The target is a GNAT family N-acetyltransferase from Alphaproteobacteria, possibly one domain of a larger protein. Its binding site comprises an arginine-bearing loop that runs into a helix, a second helix with exposed nonpolar side chains, and neighboring strands.

Target sequence: MQITRWTADDLTAHRDALAEILHACVHAGASVGFVLPHPMTEARAFWDNLKQPIKAGERALFVATQDNRPVGTAQLVMATPANQPHRAEVSKVLVHPDARRQGIARALMQTLETHARAHGKTLLTLDTRTGDVAEPLYTALGFQTAGVIPGYCLSPDHRTLDATTYMYKSLA

Starting 80-residue minibinder: MKKKFKLEQVSDEPEASEEILEYIQKVLEEFKSKGNTEAKIYRMPFGDIKVEYNSAGQLFVIVKEDIGDIHIFKVEEIEQ

Folding the sequences together gives this model.
């Protein structure tokens, strides 16, 4: 398993494989900004819309590969408001359901942090659906809970409004 | 060995060793017997075991091995 930072050209060349990861995660119940039905056309459009931000350096995309196939992703949002040049946001930490149990999520997060430190970031922030199994991973990696916002996001099956937990990690 | 807690591995790591699982049972027994409501870290020869409630009040165990693996378990008490 290798983790590398992908360029906009890498994204373009492998867009459909990335769409498969997103699509599989949403259908497995992940709360990553989408609800069901989540057709492959929507998953492809998500990645198509990231080409320019990645090319512009506004987002850093990290991809875990096995046997030359993408199996996990994570993003670092580098473009923040002008009064927040020291902050980056973690987004779209995804591991394909068929590739779980190999330490990929941990490795992606550690790669993101190394990149953030190398680029002068001293504060990482994220939010995750309250009660998600990702929450204890983030605390294990040194993130702290800032707070919970109830009724934040629609569940993928449209049955509930789920809370989100905001978390942060100081890199100073 | 008498298990008082059901452990569901939810982490993206390979399966934890039976030795680690046995230490988790002992640590959870101590944590619960003292009525802890805040997170607590227990140092072990292989790494740290942290017991915590998440933001939804669910009980988790996090094992950070010194070699780098991070095992995460959702915890349920087994009725006796």
């Amino acid at each position: 398993m290798q983790i590398t930072r992908w360029t906009a050209d890498d994204l373009t060349a492998h867009r459909d494989a990335l769409a498969e990861i997103l699509h599989a995660c949403v259908h497995a119940g992940a709360s990553v900004g989408f609800v069901l039905p989540h057709p492959m056309t929507e998953a492809r459009a998500f990645w198509d819309n990231l080409k320019q931000p990645i090319k512009a350096g506004e987002r850093a995309l990290f991809v875990a590969t096995q046997d030359n196939r993408p199996v996990g992703t994570a993003q670092l949002v580098m473009a923040t408001p002008a009064n927040q040049p020291h902050r980056a946001e973690v987004s779209k930490v995804l591991v394909h359901p068929d590739a779980r149990r190999q330490g990929i999520a941990r490795a992606l997060m550690q790669t993101l942090e190394t990149h953030a430190r190398a680029h002068g970031k001293t504060l990482l922030t994220l939010d995750t659906r309250t009660g998600d199994v990702a929450e204890p991973l983030y605390t294990a990696l040194g993130f702290q809970t800032a707070g919970v916002i109830p009724g934040y996001c629609l569940s993928p099956d449209h049955r509930t409004l789920d809370a989100t937990t905001y978390m942060y990690k100081s890199l100073a | 060995m008498k298990k008082k807690f059901k452990l569901e591995q939810v982490s993206d790591e390979p399966e934890a060793s039976e030795e680690i699982l046995e230490y988790i049972q002992k640590v959870l027994e101590e944590f619960k017997s003292k009525g802890n409501t805040e997170a607590k870290i227990y140092r072990m020869p292989f790494g740290d075991i942290k017991v915590e409630y998440n933001s939804a009040g669910q009980l988790f165990v996090i094992v950070k091995e010194d070699i780098g693996d991070i095992h995460i378990f959702k915890v349920e008490e087994i009725e006796q």

In the target's numbering, the loop spans A99 to G103, the first helix includes I104 to R106, and the second includes V133 to L141. All structures here are computed, and every effect on binding is a prediction drawn from them. Each variant is built from the incumbent, the best design so far, and compared with it.

The I70→N substitution sharply compromises predicted affinity. Binder I70, in the fifth strand, rests against target R106 and A140, and with asparagine the model cannot settle on a binding mode. A polar amide is probably a poor replacement for a hydrocarbon against alanine and the stem of arginine.

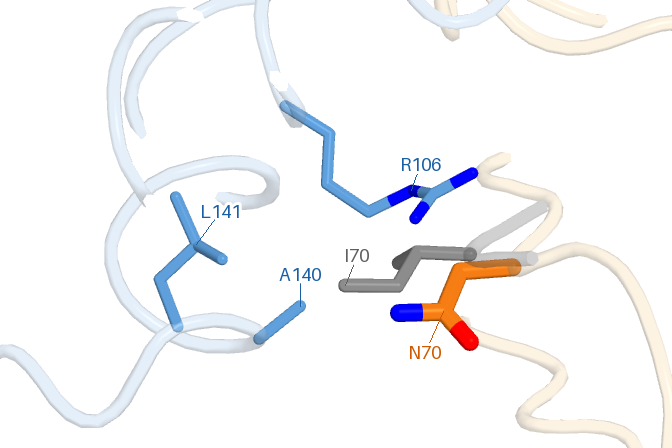
I70→N near target R106, A140 and L141, with the old side chain in gray, the new one in orange and target residues in blue. Throughout, dashed lines are the polar contacts of just the one model drawn; the text counts only contacts that most of the models share.

Per the model, I62→T/I70→T probably lowers affinity a great deal. Binder I62, in the fourth strand, covers target P136 and A140, next to I70, and the variant has no reliable placement. Threonine keeps isoleucine's branching but is smaller and more polar, which likely weakens this nonpolar patch. The cost cannot be divided between the substitutions.

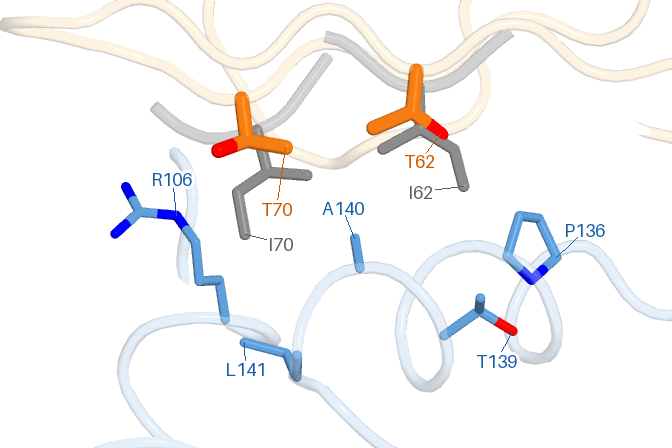
I62→T/I70→T near target R106, P136, T139, A140 and L141.

The P14→D/S55→I variant is predicted to be the weaker binder by far. Both binder positions lie in loops: P14 leans on target Q102, while S55 hydrogen-bonds to target E135 and T165. The variant's position on the target becomes uncertain. Isoleucine lacks serine's hydroxyl and aspartate lacks proline's rigid ring, so either could be responsible.

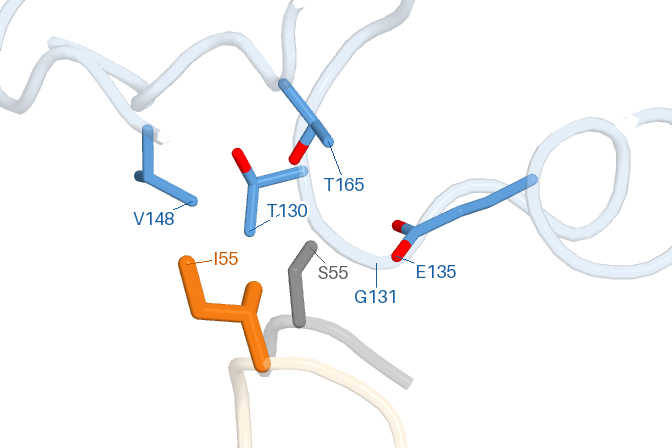
S55→I overlaid on the incumbent's pose, near target T130, G131, E135, V148 and T165.

With I72→R, the design is expected to bind far less strongly than the incumbent. Binder I72, in the fifth strand, sits against target P136 and L137, and the arginine variant does not dock convincingly. These nonpolar neighbors presumably offer nothing to compensate a long, charged side chain.

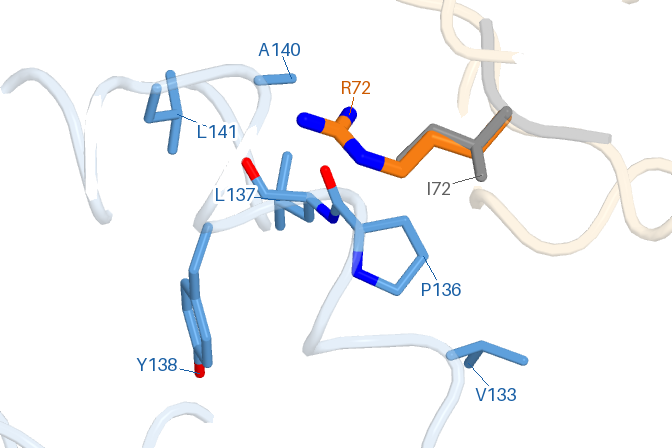
I72→R overlaid on the incumbent's pose, near target V133, P136, L137, Y138, A140 and L141.

The D12→V change seems to hurt modeled binding badly. Binder D12 projects from a loop, nestles against target R100 and A105, and hydrogen-bonds to the backbone of target R101, I104 and A105. Its own backbone pairs with that of target Q102 and G103. A carboxylate suits the start of a helix, where backbone NH groups need partners. Valine cannot accept those bonds, which may explain why no dependable complex emerges.

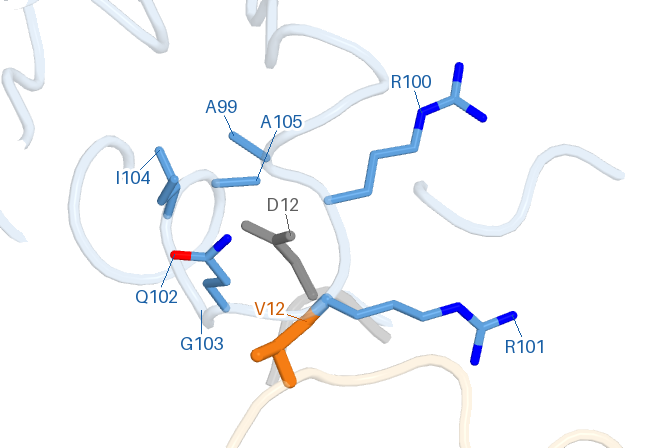
D12→V beside target residues A99 through A105.

The D69→P substitution boosts predicted affinity and joins the incumbent. Binder D69, in the fifth strand, forms a salt bridge with target R106, whereas proline only grazes that residue. The contacts do not explain the gain. Proline may stiffen the backbone next to I70, and the salt bridge appears dispensable.

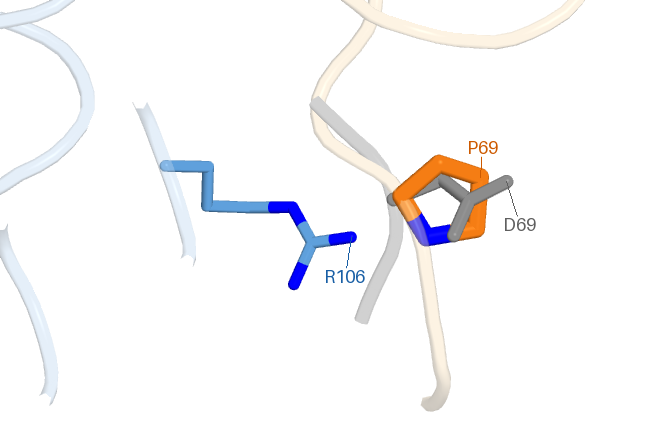
D69→P beside target R106.

In the model, E13→N/N54→S probably reduces affinity greatly. Binder E13, in the loop with D12, lies along target R106 and forms a salt bridge with it. Binder N54, in the third strand, only brushes target G131 and E135. The variant lacks a well-defined binding mode. The lost charge at position 13 is the likelier cause, though this pair cannot establish that.

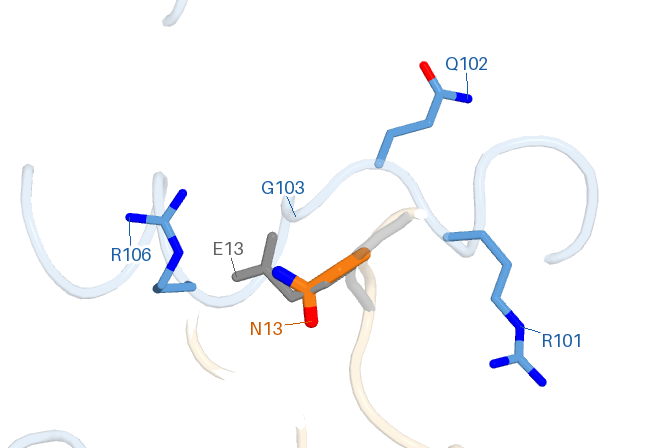
E13→N near target R101, Q102, G103 and R106.

The I67→D variant is computed to be the stronger binder and becomes the incumbent, keeping P69. Neither side chain at this binder loop position makes lasting contact with the target, so the contacts offer no explanation. Aspartate may suit the loop better, or its charge may complement the target's arginines from a distance.

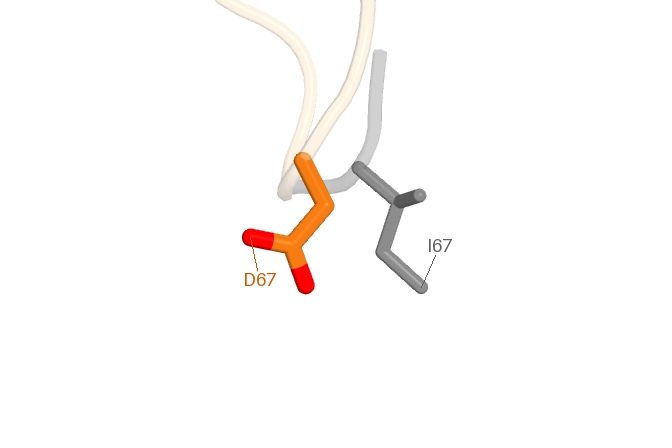
I67→D, with no target residue close enough to be drawn.

With E13→Q, the design is expected to bind much less strongly than the incumbent. Binder E13 loses its salt bridge and packing with target R106, along with a hydrogen bond from its backbone to target R101. Glutamine merely skims the area. Binder D12 shifts its contacts, P14 leaves target Q102, and I70 leaves target L141. Because glutamine is nearly the same size as glutamate, the negative charge is probably what matters.

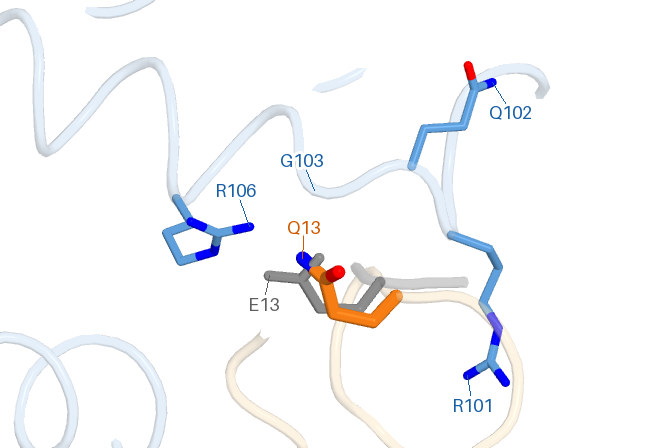
E13→Q near target R101, Q102, G103 and R106.

The Q58→E change seems to hurt predicted binding. In the binder's fourth strand, both side chains make only glancing contact with target G131, but binder S55 no longer packs against target T165. The new charge may be unwelcome near target E135 and could disturb the S55 loop.

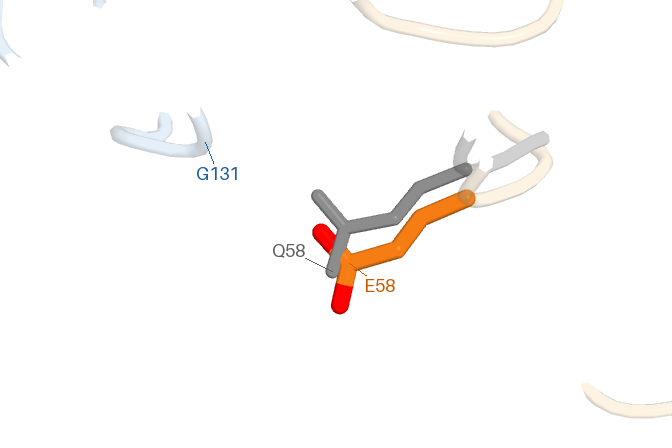
Q58→E beside target G131.

The D12→W substitution severely compromises computed affinity. Aspartate's hydrogen-bond network with the target loop gives way to an uncertain placement of the whole binder. Like valine, tryptophan lacks the carboxylate, and its large ring is probably hard to fit in the same space.

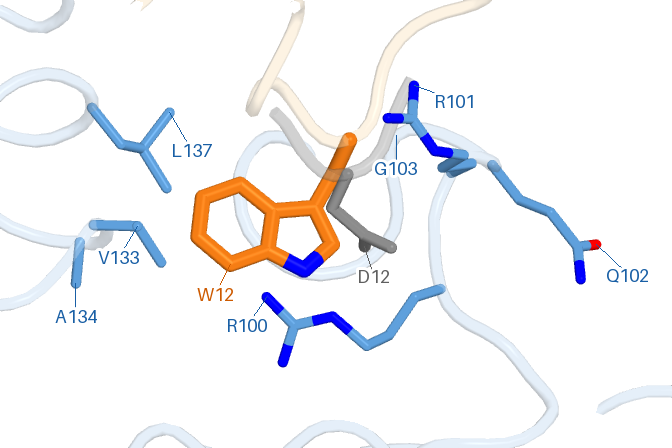
D12→W near target R100 through G103, V133, A134 and L137.

According to the model, Q9→P probably lowers affinity. In the binder's first strand, proline lies against target R101 just as glutamine does, and the backbone of binder S11 gains a hydrogen bond to that arginine. These contacts do not account for the decline. Proline may distort the strand leading into the D12 loop.

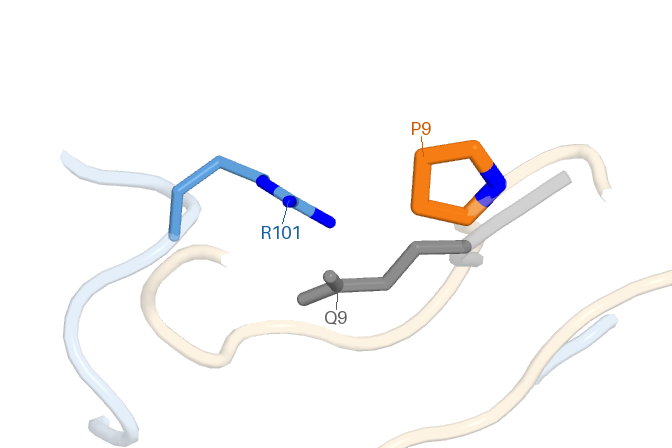
Q9→P beside target R101.

The Q9→E variant is the stronger binder in the prediction and takes over as incumbent, retaining D67 and P69. Binder position 9 trades packing against target R101 for a hydrogen bond from its backbone. Binder G68 regains a backbone hydrogen bond to target R106, while E13 loses its packing there. A negative charge near R101 plausibly helps, although this structure shows no salt bridge between them.

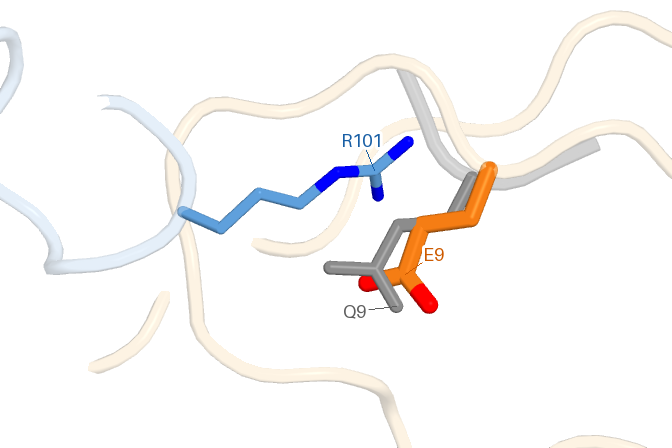
Q9→E beside target R101.

With D12→S, the design is expected to bind far more weakly than the incumbent. Binder S12 makes backbone-to-backbone hydrogen bonds with target R101, Q102 and G103, but the bonds to target I104 and A105 disappear. Binder E9 gains packing and a salt bridge with R101, which do not make up the loss. Since even a small polar residue falls short, the site probably depends on the carboxylate itself.

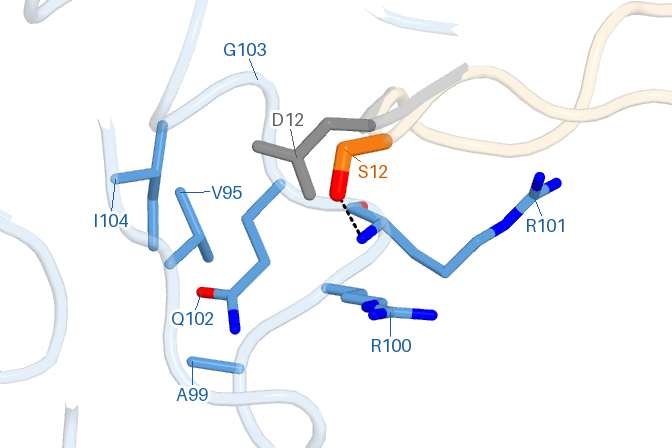
D12→S near target V95 and A99 through I104.

The E52→Y/E65→K change seems to help predicted binding, and both substitutions are kept. In the binder's third strand, E52 hydrogen-bonds to target T139, whereas tyrosine lays its ring against target P136 and T139. Binder position 65, in the fourth strand, has no persistent target contact before or after. Binder I62 also reaches T139, and E9 forms a salt bridge with target R101. Broader nonpolar coverage is a plausible explanation, but neither substitution is tested alone.

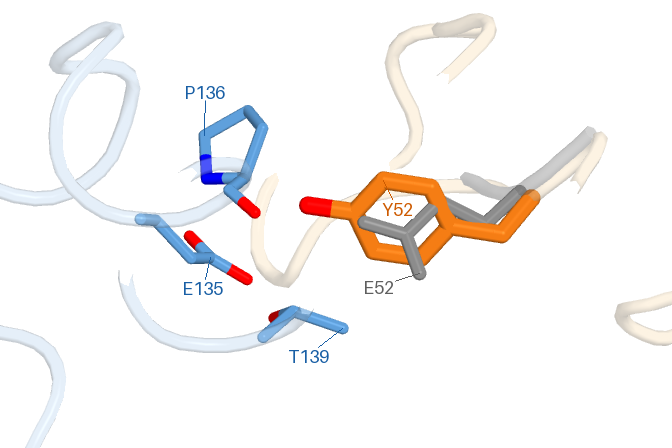
E52→Y near target E135, P136 and T139.

This last variant is the best overall. It carries Q9→E/E52→Y/E65→K/I67→D/D69→P, has a confidently modeled interface, and is predicted to bind far better than the starting design.

Final sequence: MKKKFKLEEVSDEPEASEEILEYIQKVLEEFKSKGNTEAKIYRMPFGDIKVYYNSAGQLFVIVKKDDGPIHIFKVEEIEQ

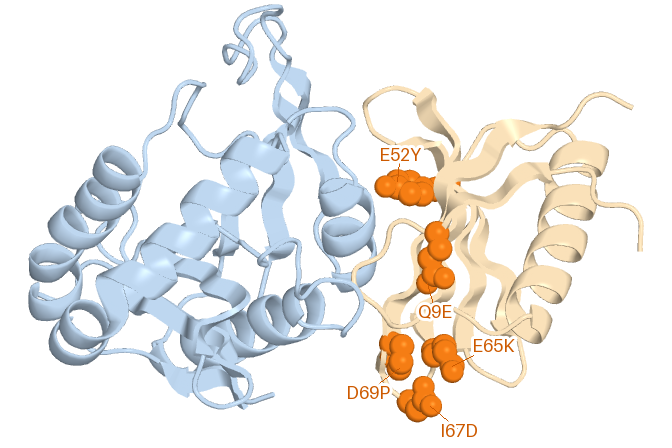
The final complex, with the target in pale blue, the binder in pale orange and side chains that differ from the start as orange spheres.

The predictions favor a binder that meets the target's loop and first helix with acidic side chains: D12 against the backbone from R101 to A105, E13 paired with R106, and E9 near R101. On the second helix, they favor nonpolar coverage of target P136, L137, A140 and L141 by binder I62, I70 and I72, alongside the untested F60. Binder Y52 extends that patch, and S55 supplies hydrogen bonds to target E135 and T165, though both were changed only in combination with other substitutions. Binder D67 and P69 are favored despite having little or no target contact.

The predictions argue against replacing D12, neutralizing E13, or putting polar or charged residues into the isoleucine patch. Proline at binder position 9 and glutamate at 58 carry smaller predicted costs, but are also best avoided.